The target is a HEPN domain-containing protein from Actinomycetes.

Target sequence: MKSSLDSTYDRYRESILDVPIAVQQDLHLYMCVRLSGYLEQLLHQAISAYVSDSVGGAAARSFALSWFRNAPNLSPKALEDLIGRFGEIWSGELKDLLDVGNKRDSLGTLIKIRNDTAHGKSYAGRLANVSSYKELVDDLHGWVMARMID

Starting binder sequence: SEEEYRRRERAFDEVVAKIRAKLDAGEDVSVEDLVAILKEAIRGLSLGEKRMVVLEGLDAAQTAQSGRQSDEDLDRLFDEMVRNYADILEAD

Modelled complex:
Amino acid sequence: MKSSLDSTYDRYRESILDVPIAVQQDLHLYMCVRLSGYLEQLLHQAISAYVSDSVGGAAARSFALSWFRNAPNLSPKALEDLIGRFGEIWSGELKDLLDVGNKRDSLGTLIKIRNDTAHGKSYAGRLANVSSYKELVDDLHGWVMARMID
Amino acid sequence: SEEEYRRRERAFDEVVAKIRAKLDAGEDVSVEDLVAILKEAIRGLSLGEKRMVVLEGLDAAQTAQSGRQSDEDLDRLFDEMVRNYADILEAD
């Protein structure tokens, strides 16, 4: 899953300046969709795996997993609230991660782009900032893997 | 809007179903296959909806084949789909 995302991002970086301007804007949008989609899948799969491995009773496991019927909301506040269900240590680590540079704003912008995709809004400057969104995704990937999988 | 979301979701589900059907039959999804699948699925959609379905469909085809195809073949699919992109969007 992550290796496929990394490969797609590398192809995007290699190809972007060789295509017409109109296609460039849509490729930026595609990468934003791909990056936000990856975060949704990552969190859903990692939380499900963590709960499945950590909860010993089948009934308790089924109850805990029922809270994750759909992909999680990824706005910065919603993500902090979700992670806060696992306690103050993880919540604090996530807050620290999001407070580095522009990571919190990047997450908020990425999710807004995903949610607004077909509404005709201009994102020209924000869409071109795909490398910042990829860096955010890489940081969140590493944190999620370290806490929930590894 | 909710109506727009439902139209895109239905179109995307059709694309995924057709990709899956080819892979389940033991076939690869060629550039020609994906172009035909996308053109059929986006009929009647607005330009914004078409863009979204096409880009998500390319992602779905790449993801579904990443364990079956070489990176070189997947790169070729990506490059050819980029070359066909404008023609796909003009289909109706």
């Amino acid at each position: 899953m992550k290796s496929s995302l990394d490969s797609t991002y590398d192809r995007y970086r290699e190809s972007i300046l060789d295509v017409p301007i109109a296609v460039q804007q849509d490729l930026h949008l595609y990468m934003c969709v791909r990056l936000s989609g990856y975060l949704e899948q990552l969190l859903h799969q990692a939380i499900s795996a963590y709960v499945s491995d950590s909860v010993g009773g089948a009934a308790a496991r089924s109850f805990a997993l029922s809270w994750f019927r759909n992909a999680p909301n990824l706005s910065p506040k919603a993500l902090e609230d979700l992670i806060g269900r696992f306690g103050e240590i993880w919540s604090g680590e996530l807050k620290d991660l999001l407070d580095v540079g522009n990571k919190r704003d990047s997450l908020g912008t990425l999710i807004k782009i995903r949610n607004d995709t077909a509404h005709g809004k201009s994102y020209a400057g924000r869409l071109a900032n795909v490398s910042s969104y990829k860096e955010l995704v890489d940081d969140l990937h590493g944190w999620v893997m370290a806490r929930m999988i590894d | 809007s909710e109506e727009e979301y439902r139209r895109r979701e239905r179109a995307f589900d059709e694309v995924v179903a057709k990709i899956r059907a080819k892979l389940d039959a033991g076939e690869d999804v060629s550039v020609e296959d994906l172009v035909a699948i996308l053109k059929e699925a986006i009929r009647g959609l607005s330009l914004g909806e078409k863009r979204m379905v096409v880009l998500e469909g390319l992602d779905a085809a790449q993801t579904a084949q990443s364990g079956r195809q070489s990176d070189e073949d997947l790169d070729r699919l990506f490059d050819e789909m980029v070359r066909n992109y404008a023609d796909i969007l003009e289909a109706d």

Every structure and binding outcome described here was predicted by computation, and none was measured.

The first design made the change Leu89→Val in the binder's fourth helix, where the leucine had no lasting contact with the target. It was predicted to bind worse than the starting sequence, which remained the template. The complex could not be modelled with confidence, and the contacts offered no explanation.

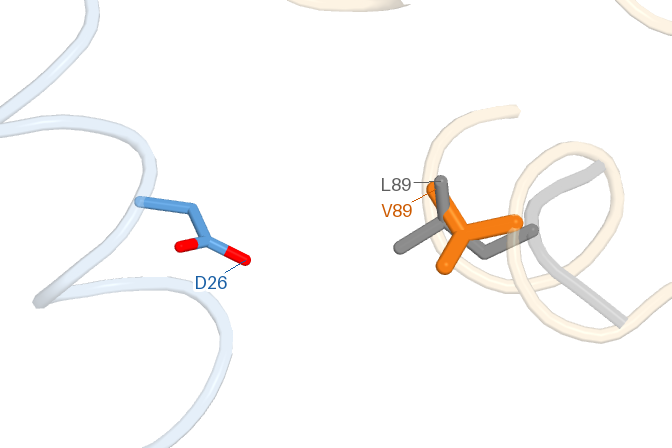
Leu89→Val near the target's Asp26, with the old side chain in gray, the new one in orange and target residues in blue. Each close-up shows one of several predicted models, with close polar atoms joined by dashes; the description keeps to bonds found in a majority of the models.

Phe78→Tyr, in the same helix, added a hydroxyl to a ring that lay against the target's Arg11 and Leu27. Predicted binding was about the same, and the change was set aside. The tyrosine kept Arg11 but not Leu27, and its hydroxyl apparently brought no net benefit.

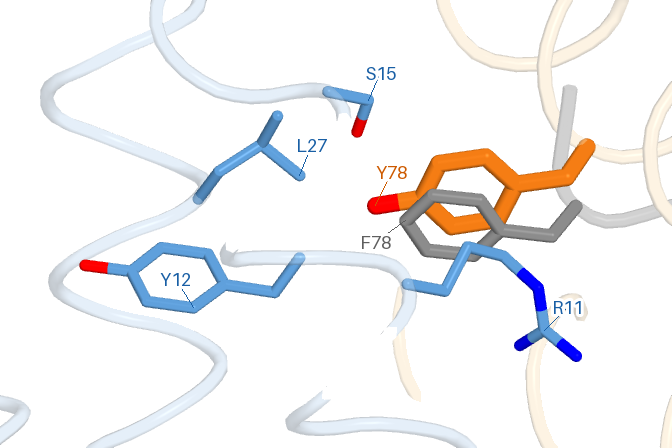
Phe78→Tyr with the target's Arg11, Tyr12, Ser15 and Leu27.

The next design combined Phe78→Tyr with Ser66→Ala and Leu74→Met. Ser66, in the third helix, had grazed the target's Ser4, while Leu74, in the fourth, had no regular partner. This combination was predicted to bind better and became the template. Ala66 and Met74 only brushed Ser4, but Tyr78 now nestled among the target's Thr8, Arg11, Tyr12, Leu27 and Tyr30. The binder also gained hydrogen bonds from Arg8 to the target's Thr117 backbone, and from Gln62 to its Tyr30 and Arg34. The interface may have settled more closely as a whole, but no single change could take the credit.

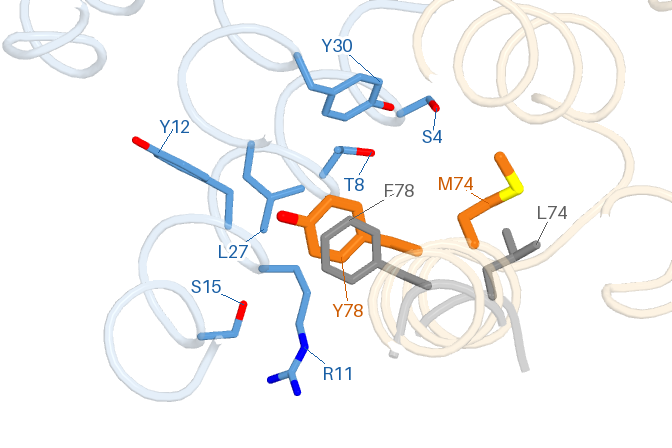
Phe78→Tyr and Leu74→Met with target residues including Ser4, Thr8, Arg11, Tyr12, Leu27 and Tyr30.

Tyr78→Pro then replaced the ring lodged between the target's Arg11, Tyr30 and their neighbours. The design was predicted to bind far worse, and no reliable docked arrangement emerged. Proline lacks both the reach of an aromatic side chain and the backbone NH that a helix needs, so it probably emptied the site and distorted the helix too.

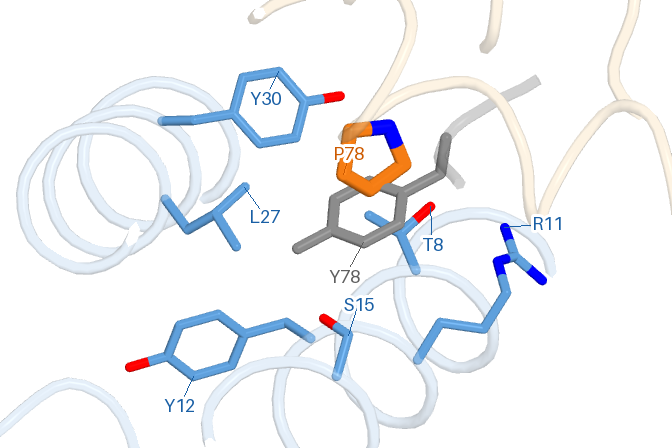
Tyr78→Pro with the target's Thr8, Arg11, Tyr12, Leu27 and Tyr30.

In the binder's third helix, Arg51→Ile changed a residue that formed a salt bridge with the target's Asp26. Predicted binding was far worse, with the binder's placement left uncertain. A short hydrocarbon cannot pair with a carboxylate, and Asp26 may have been left at the interface without a compensating charge.

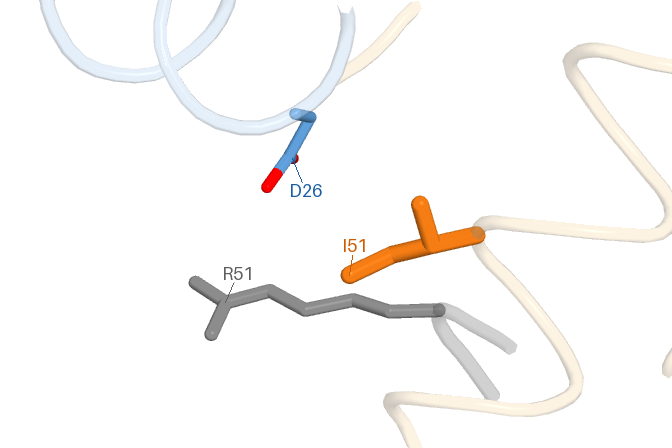
Arg51→Ile beside the target's Asp26.

Asp28→Val altered a binder loop residue that made no consistent contact with the target. This design was predicted to bind better and took over as the template. The valine stayed clear of the target too. Elsewhere, the binder's Asp71 gained a hydrogen bond to the target's Ser3, and its Leu55 traded contact with the target's Tyr30 for Asp26. Any benefit was presumably indirect, perhaps through the binder's fold or its reduced negative charge.

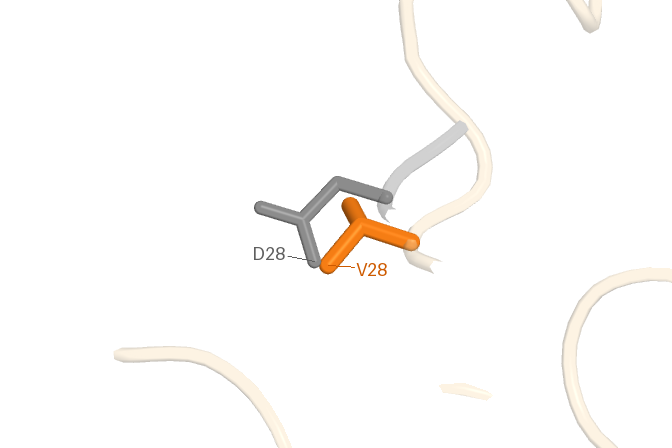
Asp28→Val, with no target residue close enough to be drawn.

Arg8→Ala shortened the first-helix side chain that hydrogen bonded to the backbone of the target's Thr117. The result was predicted to bind far better, so the alanine was carried forward. Ala8 had no steady partner, but the binder's Tyr5 now rested against the target's Ala118 and His119. The binder's Arg51 also lay more snugly on the target's Asp26, while its Met52 lost the target's Leu29. The long, flexible arginine may have cost more in crowding than its hydrogen bond repaid.

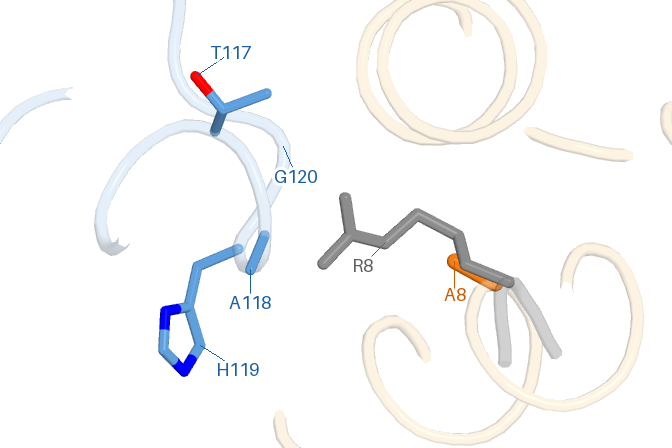
Arg8→Ala with the target's Thr117, Ala118, His119 and Gly120.

With Tyr78→Ile, an aliphatic side chain replaced the ring that touched the target's Thr8, Arg11, Tyr12 and Tyr30. This was predicted to bind far worse and gave no trustworthy model of the complex. Hydrophobicity alone seemed insufficient here, since a short, β-branched residue cannot offer the broad, flat face of a ring.

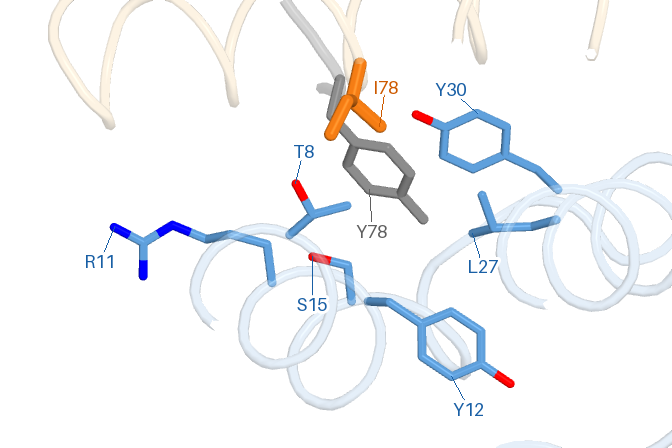
Tyr78→Ile among the target's Thr8, Arg11, Tyr12, Leu27 and Tyr30.

Glu56→Phe, in the third helix, exchanged a salt bridge with the target's Arg114 for an aromatic side chain. The design was predicted to bind better and became the new template. Phe56 spread over the target's Val33, Arg114, Thr117 and Ala118, although the binder's Tyr5 lost its contact with Ala118. Despite the arginine, this patch offers plenty of nonpolar surface, and covering it was probably worth more than an ion pair competing with water.

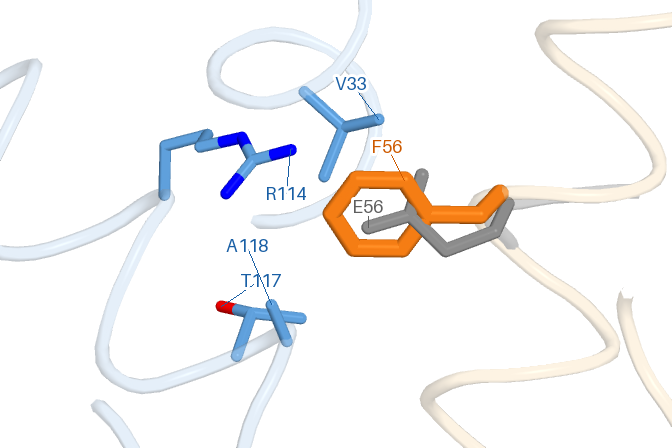
Glu56→Phe with the target's Val33, Arg114, Thr117 and Ala118.

Arg51→Trp put a large ring in place of the arginine, which by then leaned on the target's Asp26 and Leu29 while keeping its salt bridge to Asp26. Binding was predicted to be far worse, and the binder could not be placed reliably. Tryptophan thus served no better than isoleucine, suggesting that the position needed arginine's charge and slender reach.

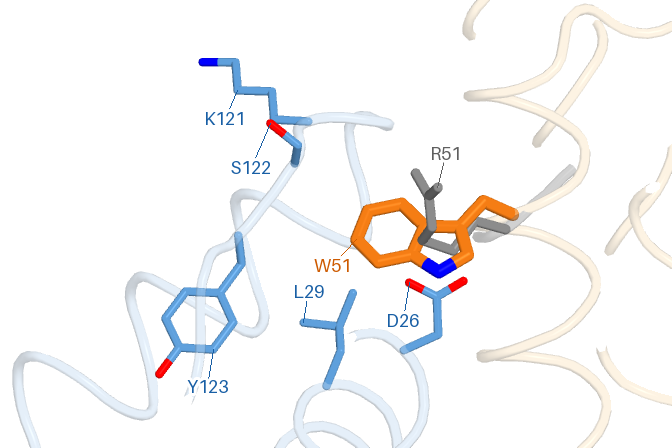
Arg51→Trp, laid onto the earlier design's pose, with the target's Asp26, Leu29, Lys121, Ser122 and Tyr123.

Leu58→Met changed a third-helix residue that sat against the target's Tyr30. The prediction showed essentially no difference in binding, and the leucine stayed. Met58 preserved the contact and added a hydrogen bond to Tyr30 involving the backbone. Either nonpolar side chain seemed able to cover the ring.

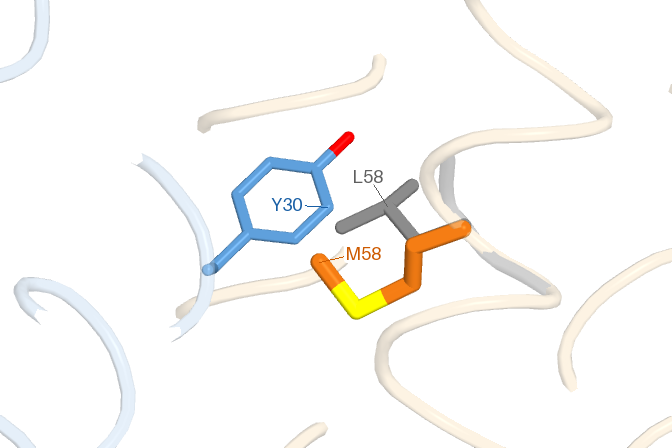
Leu58→Met against the target's Tyr30.

Leu89→Ala trimmed a binder residue that in this template just reached the target's Asp26. It was predicted to bind worse. The alanine made no lasting contact, but so marginal a loss hardly explained the outcome. Since valine had also been unfavourable, the full leucine may have supported the binder's own packing near the interface.

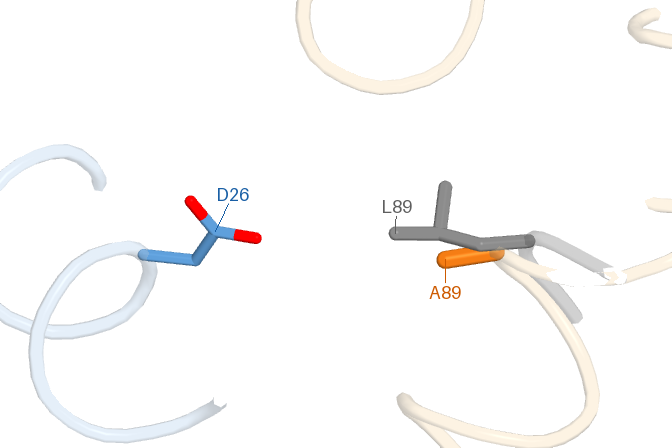
Leu89→Ala near the target's Asp26.

Ala66→Leu enlarged a binder side chain that lightly touched the target's Met1 and Ser4. The template was kept, as this design was predicted to bind worse. Leu66 made fuller contact with Met1, but a chain terminus is often mobile and may offer little to grip, and the added bulk may have fitted poorly.

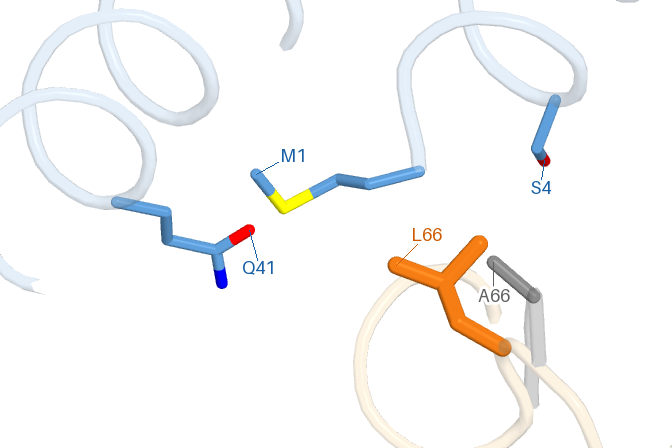
Ala66→Leu with the target's Met1, Ser4 and Gln41.

In the fourth helix, Asp75→Phe replaced a residue that lay against the target's Ser7 and hydrogen bonded to it. This design was predicted to bind far worse. The ring lay on the target's Arg11 instead, and the binder's Met81 picked up the target's Tyr30. These contacts apparently could not make up for losing a hydrogen bond and a negative charge near Arg11, with which Asp75 had paired in the starting design.

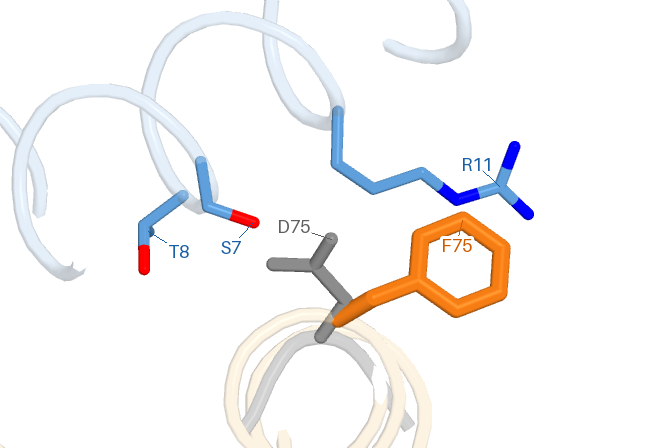
Asp75→Phe with the target's Ser7, Thr8 and Arg11.

Tyr5→Phe, Phe56→Arg and Leu58→Ala came together in one design. On the target, Tyr5 had touched His119, Phe56 had covered Val33, Arg114, Thr117 and Ala118, and Leu58 had met Tyr30. The combination was predicted to bind far worse. Phe5 and Ala58 kept their partners and the binder's Met52 reached the target's Gly120, but Arg56 held on to nothing. Uncovering that patch and bringing a positive charge near Arg114 was a plausible cause, though none of these changes was tested alone.

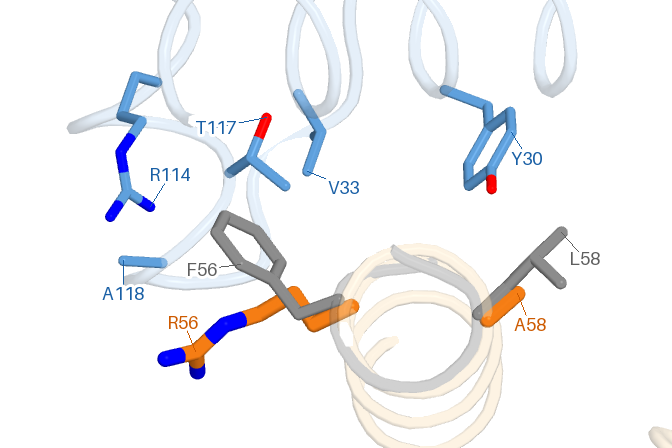
Phe56→Arg and Leu58→Ala with the target's Tyr30, Val33, Arg114, Thr117 and Ala118.

Tyr78→Phe removed the hydroxyl from the ring set among the target's Thr8, Arg11, Tyr12 and Tyr30. Predicted binding hardly moved, and the tyrosine was retained. Phe78 kept those partners and added Leu27, from which the binder's Val82 withdrew, while the binder's Asp75 replaced its Asp79 against the target's Arg11. As in the earlier reverse swap, the ring seemed to matter and the hydroxyl very little.

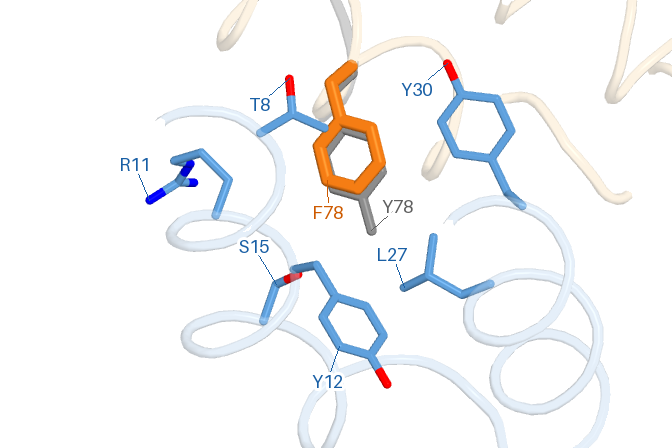
Tyr78→Phe with the target's Thr8, Arg11, Tyr12, Leu27 and Tyr30.

Asp71→Ser shortened a fourth-helix residue that hydrogen bonded to the target's Ser3 and touched both Ser3 and Ser7. It was predicted to bind about as well as the template, which stood. Ser71 only skimmed Ser7, and the binder's Asp75 lost its close fit against that serine. These peripheral contacts probably contributed little.

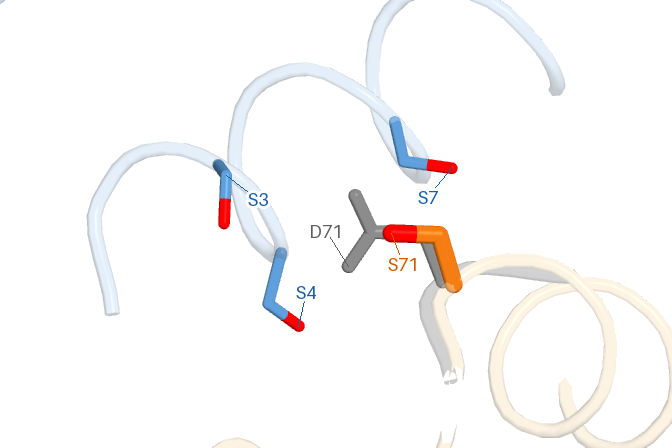
Asp71→Ser with the target's Ser3, Ser4 and Ser7.

Phe56→Tyr added a hydroxyl to the ring covering the target's Val33, Arg114, Thr117 and Ala118. This design was predicted to bind worse, so the phenylalanine remained. Tyr56 still lay on Val33, Thr117 and Ala118, and the binder's Tyr5 regained Ala118, but packing against Arg114 gave way to a hydrogen bond with its backbone. That bond may not have repaid the cost of stripping water from the hydroxyl and adjusting the ring's fit.

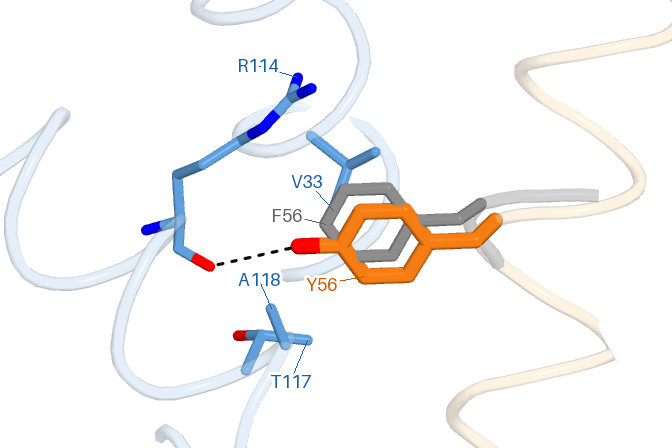
Phe56→Tyr with the target's Val33, Arg114, Thr117 and Ala118.

The best design overall carried Arg8→Ala, Asp28→Val, Glu56→Phe, Ser66→Ala, Leu74→Met and Phe78→Tyr. It was predicted to bind far better than the starting design, with a confidently modelled interface.

Final binder sequence: SEEEYRRAERAFDEVVAKIRAKLDAGEVVSVEDLVAILKEAIRGLSLGEKRMVVLFGLDAAQTAQAGRQSDEDMDRLYDEMVRNYADILEAD

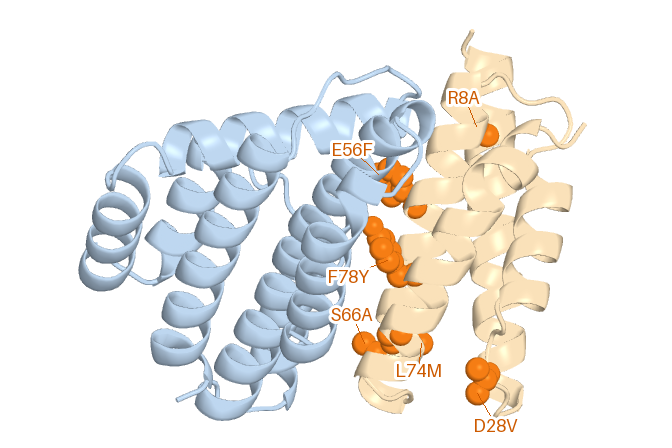
The whole final complex, with the target in pale blue, the binder in pale orange and side chains that differ from the start as orange spheres.

Against this target, the predictions favor a binder whose third and fourth helices present a salt bridge and well-fitted aromatic rings. They favor arginine at binder position 51 to meet the target's Asp26, phenylalanine at 56 to cover its Val33, Arg114, Thr117 and Ala118, and tyrosine or phenylalanine at 78 between its Arg11 and Tyr30. Around these, the preferred residues were leucine or methionine at 58 against the target's Tyr30, aspartate at 75 near its Ser7 and Arg11, and alanine at 8 and 66. Valine at 28 and leucine at 89 were favored despite little or no target contact, while 71 accepted aspartate or serine. The modelled interface also paired the binder's Asp59 with the target's Arg34, Asp79 with Arg11 and Tyr85 with Asp26, though those positions were never varied.

The predictions argue against hydrophobic replacements at 51 or 75, proline or isoleucine at 78, long side chains at 8 or 66, and a smaller residue at 89. At 56, both glutamate and tyrosine fell short of the plain ring, so an added salt bridge or hydrogen bond was not in itself a sign of better predicted binding.